# Mutational analysis of a minibinder against a MogA/MoaB family protein

The target was a MogA/MoaB family molybdenum cofactor biosynthesis protein from Thermoproteota, or possibly one domain of it. The binder was a helical design of 66 residues.

Target sequence: MRVGLVVTSDSVKKGLKRDEVTPLVEEVLARRGYRLVYRGVAGNDAAEVQLHVLRAIVEARADLVLVTGGTGPRPRDVSVDAVAALASRELPGIGEEFRRRSLRETRYALLSRASCFIVHGSLVAVSPGSPSAVKTMLEVLLEVAGHAVHELRRG

Starting binder sequence: SSERLKKLVREFERLIREVQEIEEKIEEDKDDEEGREEKEEEIKEIEKMEVALLQEMLKIREAMEQ

The two are predicted to dock like this:
């Protein structure tokens, strides 16, 4: 399984904050025998998020793309809407399970729009940007992603 | 459709270079805040074009695989 990462953060893009998400994702994937084939950093802009998602699918042939950040209720939280606009289908159960697990740690999971979509035959999941949220979403995804990717490749 | 795909790839590559050139101009003239804002907006418009091209390329690739 080929995995892409899009880190959505104005601060990381500007070099004002260290990217703590990428090393975490690499570590979690390595334990499963996977590796990143694409990494991009987007600001909180719909076209930037969409560009990196599509580059991961076109250039790196990612089967799964994780978009981190931009899942809250604010107008600048564009990541879910940006990915949804590219998608043929949503898999809302992924977001439901993410929130169920996250609610054990914080009631503010209720404000998260995290979810998963099908974009041109690839899975694209959108997670909050904190390391704990990213880990939770990866755990949810990796339980089902192999089967889901197999189903999508069957046509 | 193969020729159309090649044309789209060339146009995508041209747009990537155009963004790089604009980014270089932003770095060269950091004191021009108004000009920076105009260039950043131009980059956003180009990125929308890149998204549209990549989506079209994917549609063609999917059609060829059927």
């Amino acid at each position: 399984m080929r995995v892409g990462l899009v880190v959505t953060s104005d601060s990381v893009k500007k070099g004002l904050k260290r990217d703590e998400v990428t090393p975490l994702v690499e570590e979690v994937l390595a334990r499963r025998g996977y590796r990143l084939v694409y990494r991009g950093v987007a600001g909180n802009d719909a076209a930037e998020v969409q560009l990196h998602v599509l580059r991961a699918i076109v250039e790196a042939r990612a089967d799964l793309v994780l978009v981190t950040g931009g899942t809250g209720p604010r107008p600048r939280d564009v990541s879910v809407d940006a990915v949804a606009a590219l998608a043929s289908r949503e898999l809302p159960g992924i977001g439901e399970e993410f929130r169920r697990r996250s609610l054990r740690e914080t009631r503010y999971a209720l404000l998260s729009r995290a979810s998963c979509f099908i974009v041109h035959g690839s899975l694209v999941a959108v997670s909050p940007g904190s390391p704990s949220a990213v880990k939770t979403m990866l755990e949810v995804l990796l339980e089902v992603a192999g089967h889901a990717v197999h189903e999508l490749r069957r046509g | 459709s193969s020729e159309r795909l090649k044309k789209l790839v060339r146009e995508f590559e041209r747009l990537i270079r155009e963004v790089q050139e604009i980014e270089e101009k932003i770095e060269e003239d950091k004191d021009d805040e108004e000009g920076r804002e105009e260039k950043e907006e131009e980059i956003k418009e180009i990125e929308k074009m890149e998204v549209a091209l990549l989506q079209e390329m994917l549609k063609i690739r999917e059609a060829m695989e059927q």

The site lay along a target helix bearing Ala47, Glu48, Gln50, Leu51, Leu54, Arg55, Ile57, Val58 and Glu59, together with Leu86 from another helix and the loop residues Arg61 and His120. The binder approached it mainly through its second helix. All structures and outcomes were computed, and no affinity measurement supports them. Each candidate was made from, and compared with, the best design so far, initially the starting sequence.

## 1. Q55H

Binder Gln55, in the second helix, rested against target Leu54 and Leu86. The Q55H variant was predicted to bind far less strongly. Histidine kept both contacts, but binder Val51 lost touch with target Leu54. The rigid ring may have displaced the neighbouring packing.

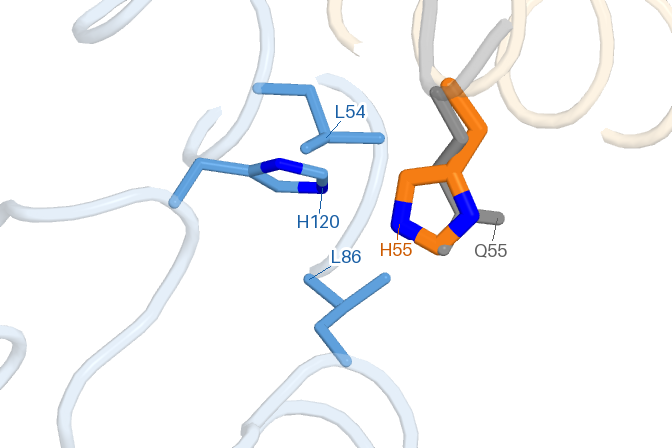
Q55H beside target Leu54, Leu86 and His120, with the old side chain in gray, the new in orange and target residues in blue. Dashes in these pictures mark polar contacts in a single prediction; the text follows the consensus of the predictions, so the two can differ.

## 2. L54E

Binder Leu54 sat mid-interface against target Leu54, Arg55 and Val58. With L54E applied, predicted binding was sharply reduced, and no reliable pose emerged. Burying a carboxylate against largely nonpolar side chains was probably too costly.

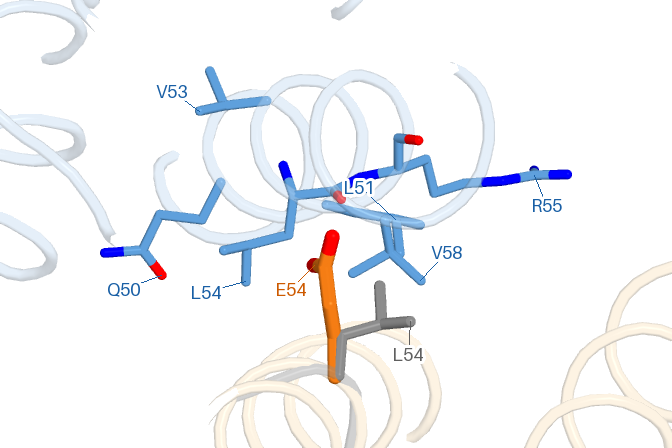
L54E laid onto the earlier design's pose, near target Leu51, Leu54, Arg55 and Val58.

## 3. L54A

The same binder leucine, which touched target Leu54, Arg55 and Val58, was shortened to alanine. In the model, this mutant looked like a large step backward. Ala54 reached only target Leu54, while binder Phe12 gained a contact with target Leu51. A lone methyl group apparently could not fill the space.

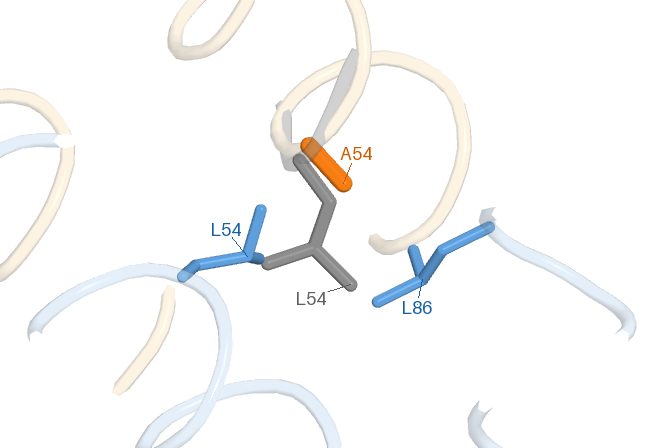
L54A near target Leu54 and Leu86, with the old binder laid onto the new pose.

## 4. E47H + V51E

Binder Glu47 lay against target Leu51, close to the like charges of target Asp45 and Glu48, and binder Val51 contacted target Gln50, Leu51 and Leu54. E47H + V51E greatly loosened the predicted grip. The binder adopted another pose, in which neither new residue held a steady contact. Placing a charge among the leucines was a plausible cause, although the two mutations were not separated.

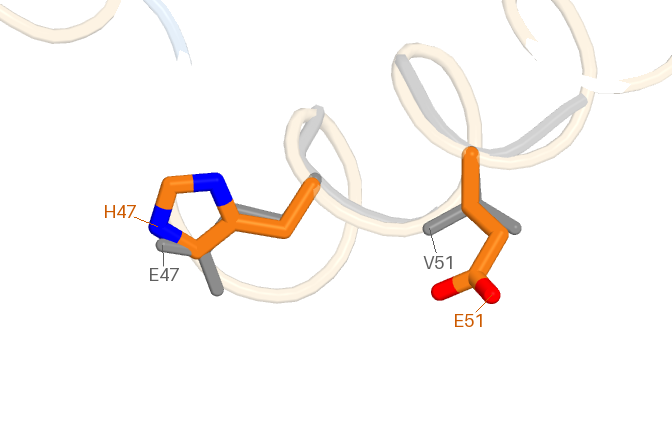
E47H + V51E, with the old binder laid onto the new pose and no target residue near enough to draw.

## 5. K48V + V51L

Binder Lys48 grazed target Ala47, while binder Val51 nestled against target Gln50, Leu51 and Leu54. K48V + V51L made the binder far inferior to the best design so far in predicted binding.

Val48 made no lasting contact, and binder Leu51 exchanged target Leu54 for Ala47. Binder Gln55 lost target Leu86, and binder Leu58 lost target Ile57. A new contact between binder Phe12 and target Glu59 did not compensate, nor did the separation of binder Glu47 from target Asp45. The longer leucine may have pushed the helix out of place, though K48V could have contributed.

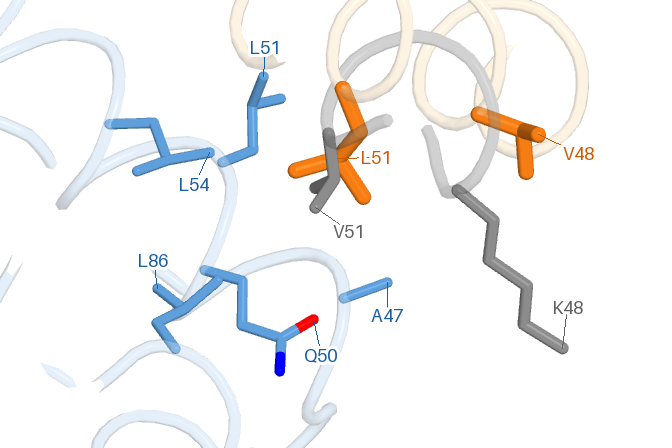
K48V + V51L near target Ala47, Gln50, Leu51, Leu54 and Leu86.

## 6. I16W + Q55M

Binder Ile16, in the first helix, brushed target Arg55, and binder Gln55 lay on target Leu54 and Leu86. In computed binding, I16W + Q55M was a major setback. Trp16 remained peripheral and Met55 added a contact with target His120, but binder Leu54 lost target Arg55. As with Q55H, neighbouring packing seemed to suffer, although either mutation could have been responsible.

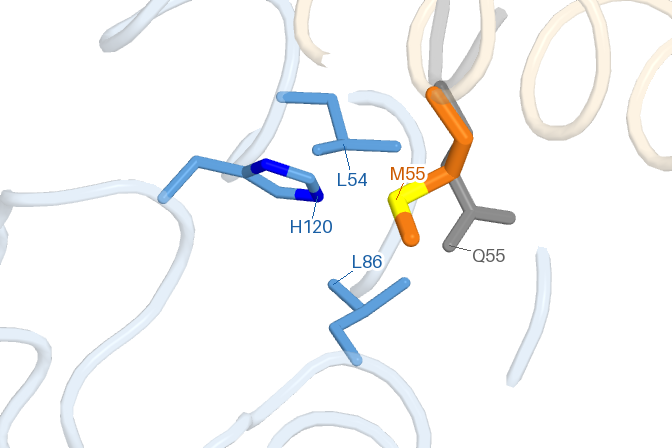
Q55M beside target Leu54, Leu86 and His120.

## 7. M57Q + R61P

Binder Met57 lightly touched target Val58, and binder Arg61 lay against target Arg61 despite their shared charge. The M57Q + R61P variant was predicted to bind less strongly.

Gln57 kept the light contact, Pro61 had no stable one, and the pose shifted. Binder Gln55 lost target Leu86, binder Leu58 lost target Ile57, and binder Glu62 lost its hydrogen bond to target His120. Proline, which lacks a backbone NH, may have distorted the end of the helix, but it was not tested alone.

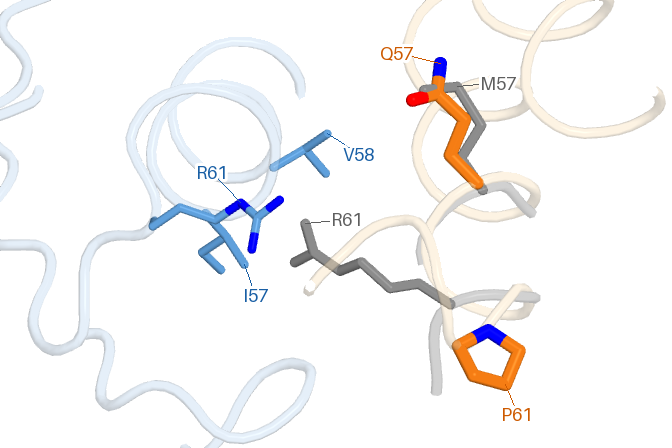
M57Q + R61P near target Ile57, Val58 and Arg61.

## 8. K44L + L54V

Binder Lys44 skimmed target Asp45, while binder Leu54 contacted target Leu54, Arg55 and Val58. With K44L + L54V applied, predicted binding was roughly maintained, and the starting design stayed in place. The pose differed, with Val54 on target Leu86 and Leu44 lacking a steady partner. The tie therefore did not show that valine suited the original position.

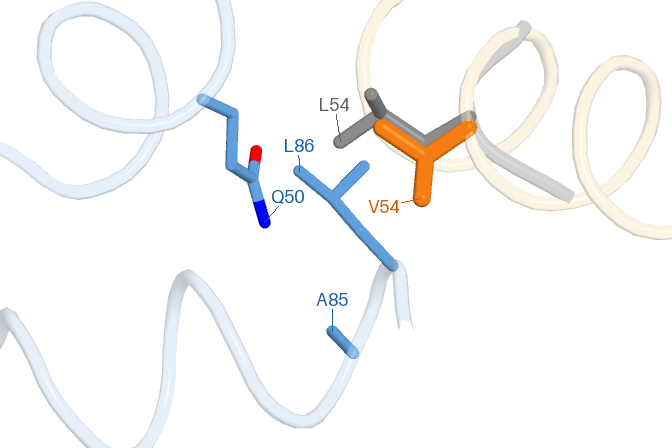
L54V near target Gln50, Ala85 and Leu86, with the old binder laid onto the new pose.

## 9. F12V

Binder Phe12 reached from the first helix to lie against target Arg55. The F12V mutant looked like an improvement in the model and became the best design so far.

Val12 itself made no steady contact. Instead, binder Glu50 formed a salt bridge with target Arg55, while also coming near the like-charged target Glu59. The phenyl ring may have hindered this pairing without offering the arginine a polar partner of its own.

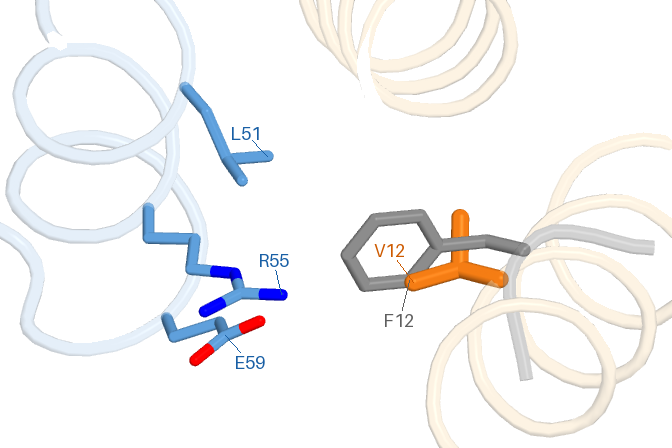
F12V near target Leu51, Arg55 and Glu59.

## 10. V51A + L54F

Binder Val51 contacted target Gln50, Leu51 and Leu54, and binder Leu54 contacted target Leu54, Arg55 and Val58. V51A + L54F left the predicted grip much as it was and was not retained. In a different pose, Ala51 had no steady partner and Phe54 covered target Ala47, Gln50, Leu51 and Leu54. The ring apparently took over the surface that valine had occupied.

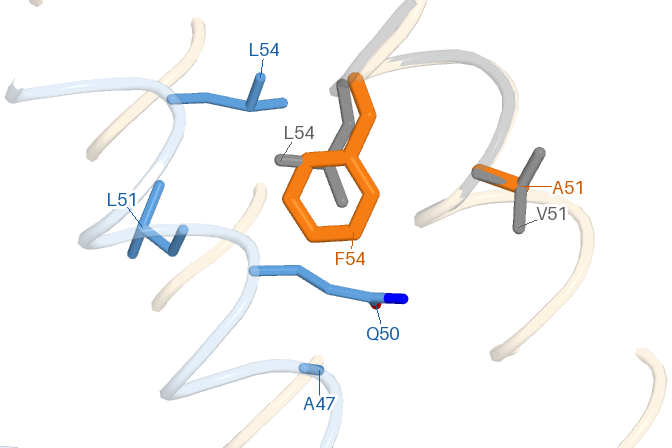
V51A + L54F near target Ala47, Gln50, Leu51 and Leu54, with the old binder laid onto the new pose.

## 11. E47T + M57I

Binder Glu47 rested on target Leu51 near the acidic target Glu48, and binder Met57 grazed target Val58. E47T + M57I made the binder superior to the best design so far in predicted binding, and both mutations were carried forward with F12V.

Thr47 fitted against target Ala47 and Leu51, while Ile57 still only grazed target Val58. Replacing a repelled charge with a compact neutral side chain was the likelier explanation, although neither mutation was isolated.

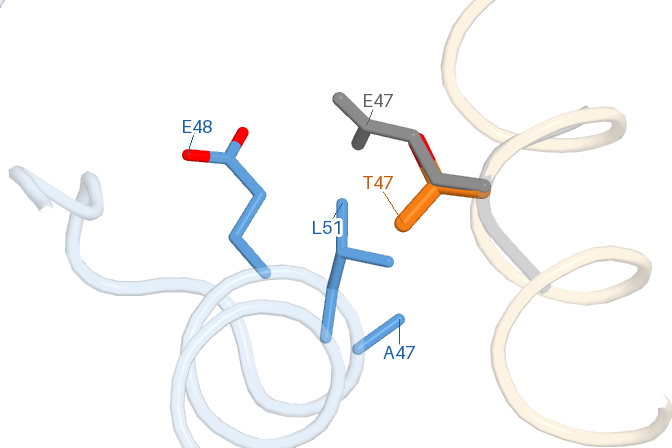
E47T beside target Ala47, Glu48 and Leu51.

## 12. R61W

Binder Arg61, near target Arg61, now donated a hydrogen bond to the backbone of target Val58. In computed binding, R61W was a large step backward, and the complex could not be placed with confidence. The arginine's flexible reach and hydrogen bond probably outweighed its charge repulsion, and a bulky indole could not substitute.

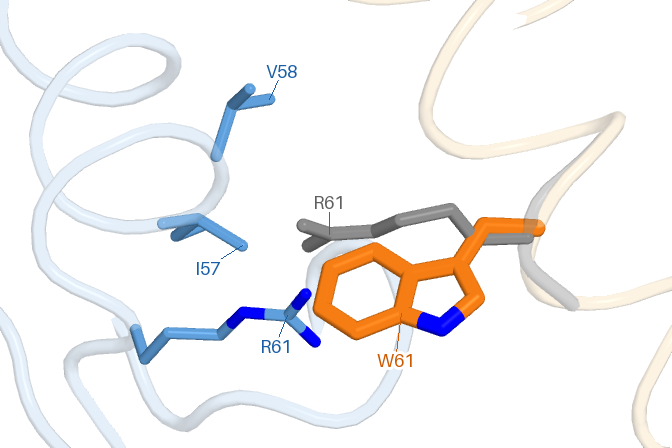
R61W laid onto the earlier design's pose, near target Ile57, Val58 and Arg61.

## 13. V12Y

Binder Val12 had no consistent target contact. The V12Y variant was predicted to bind about as strongly and was not adopted. Tyr12 hydrogen-bonded to target Arg55 and Glu59, and binder Glu50 was no longer close to that glutamate. Its hydroxyl may have offset the cost of an aromatic ring here, as phenylalanine could not.

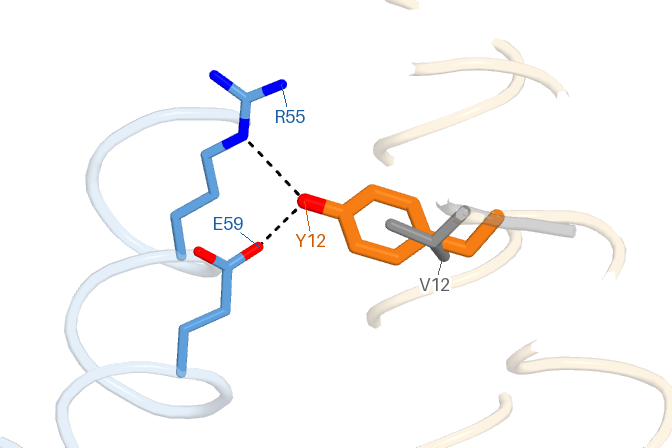
V12Y beside target Arg55 and Glu59.

## 14. V51A

Binder Val51 sat against target Gln50, Leu51 and Leu54. With V51A applied alone, predicted binding was reduced. Alanine only brushed the two leucines, and binder Arg61 lost its hydrogen bond to the backbone of target Val58. Valine's branches probably helped seat the helix, a loss that Phe54 may have masked in candidate 10.

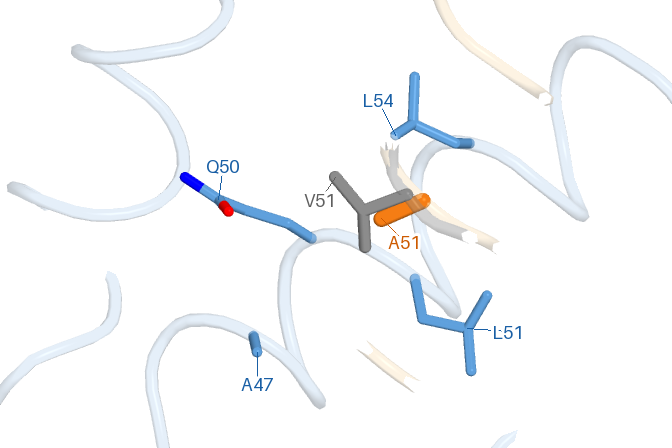
V51A near target Ala47, Gln50, Leu51 and Leu54.

## 15. V12Y + E34R

Neither binder Val12 nor binder Glu34, in the second helix, steadily touched the target. The V12Y + E34R mutant looked neutral in the model and was set aside. Tyr12 again hydrogen-bonded to target Arg55 and Glu59, with binder Glu50 clear of the latter. Arg34 found no partner, which probably explained why reversing its charge mattered little.

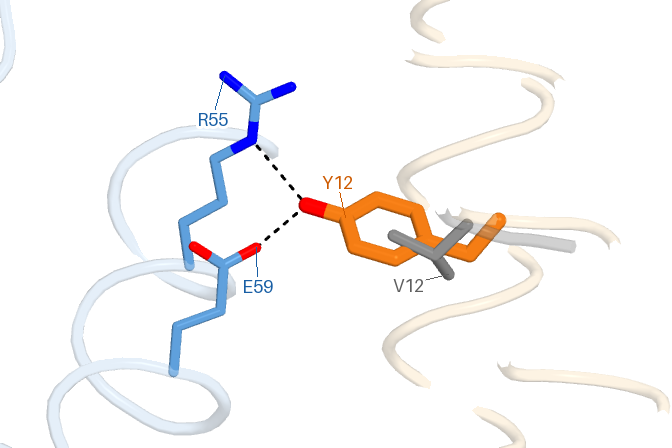
V12Y, from the double mutant, beside target Arg55 and Glu59.

## 16. E27A

Binder Glu27, in the first helix, had no lasting target contact. E27A kept the predicted grip about as it was and was not carried forward. Alanine made no contact either, consistent with a position outside the interface.

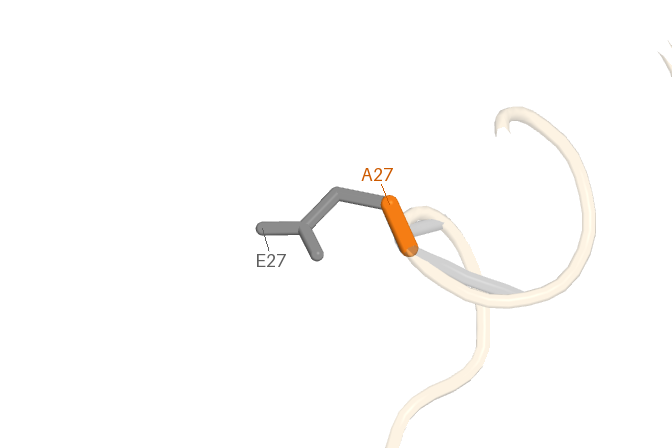
E27A, with no target residue near enough to draw.

## 17. L54M

Binder Leu54 still lay against target Leu54, Arg55 and Val58. L54M made the binder inferior to the best design so far in predicted binding. Methionine kept those contacts and added target Leu51, but binder Glu50 lost its salt bridge to target Arg55, along with its proximity to target Glu59. The longer, more flexible chain may have fitted less snugly and disturbed the arginine.

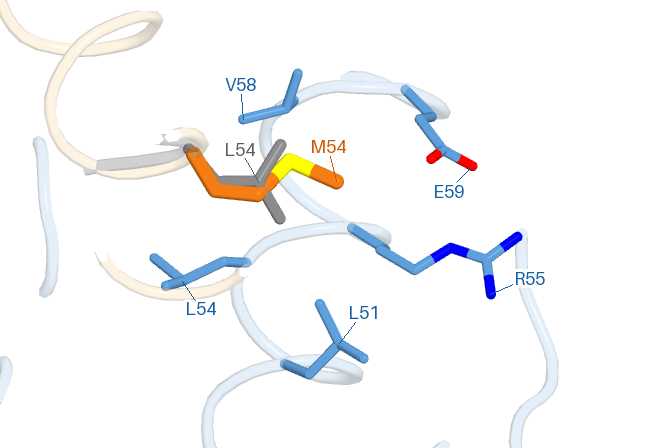
L54M among target Leu51, Leu54, Arg55, Val58 and Glu59.

## 18. V12Y + K59T

Binder Val12 and Lys59 both lacked steady target contacts. In computed binding, V12Y + K59T was neither a gain nor a loss, and it was not kept. Tyr12 repeated its hydrogen bonds to target Arg55 and Glu59 and also leaned on the glutamate, from which binder Glu50 again stood clear. Thr59 just reached target His120, probably too lightly to matter.

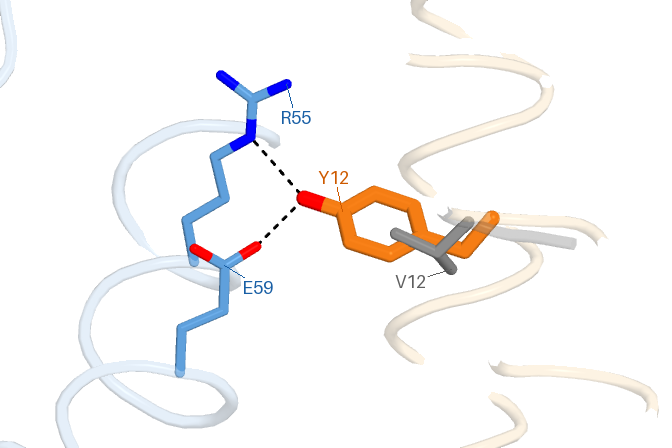
V12Y near target Arg55 and Glu59.

## 19. I16L + T47V

Binder Ile16 brushed target Arg55 and Glu59, and binder Thr47 rested on target Ala47 and Leu51. The I16L + T47V variant was predicted to bind about as strongly and was not adopted. Val47 kept threonine's contacts, suggesting that the hydroxyl was dispensable. Leu16 settled against target Arg55, while binder Glu50 lost both its salt bridge and its closeness to target Glu59. These changes may have cancelled out.

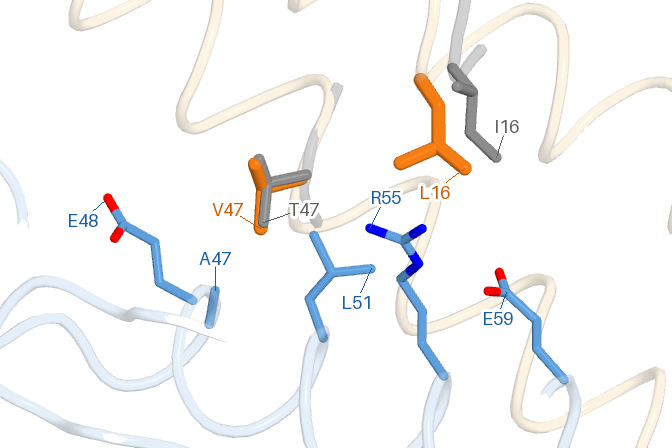
I16L + T47V near target Ala47, Glu48, Leu51, Arg55 and Glu59.

## The best design and the requirements of the site

Candidate 11, carrying F12V + E47T + M57I, was the best overall. It had a confidently modelled interface and was predicted to bind far better than the starting design.

Final binder sequence: SSERLKKLVREVERLIREVQEIEEKIEEDKDDEEGREEKEEEIKEITKMEVALLQEILKIREAMEQ

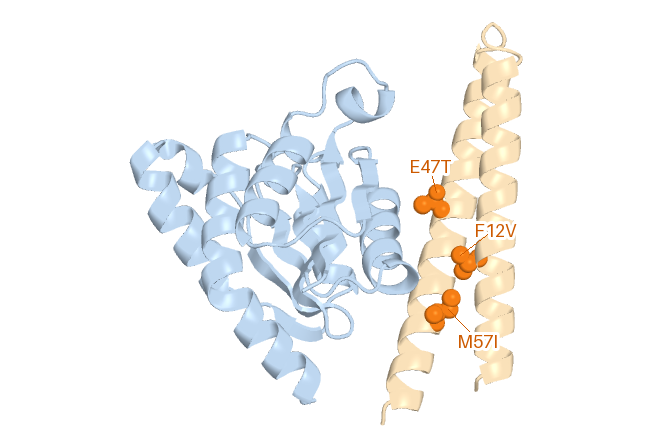
The final complex, with the target in pale blue, the binder in pale orange and side chains that differ from the start as orange spheres.

The predictions favored a closely fitted nonpolar stripe on the binder's second helix. Val51 covered target Gln50, Leu51 and Leu54, and binder Leu54 covered target Leu54, Arg55 and Val58. Binder Leu58, never varied, continued the stripe over target Ile57, Val58 and His120. Variants with an acid at position 51 or 54 fared poorly, as did alanine alone at either and methionine at 54. Valine or phenylalanine at 54 broke even only with a second mutation and another pose.

Around this stripe, the models favored a small neutral residue at binder position 47, beside target Glu48, and glutamine at 55. They also favored arginine at 61 for its hydrogen bond to the backbone of target Val58, while variants with proline or tryptophan there did worse. Binder Glu62, also never varied, hydrogen-bonded to target His120. The salt bridge from binder Glu50 to target Arg55 appeared useful but replaceable, and position 12 was better served by valine or tyrosine than by phenylalanine. Additional contacts alone brought no predicted gain, and those that came with disturbed packing at the centre were best avoided.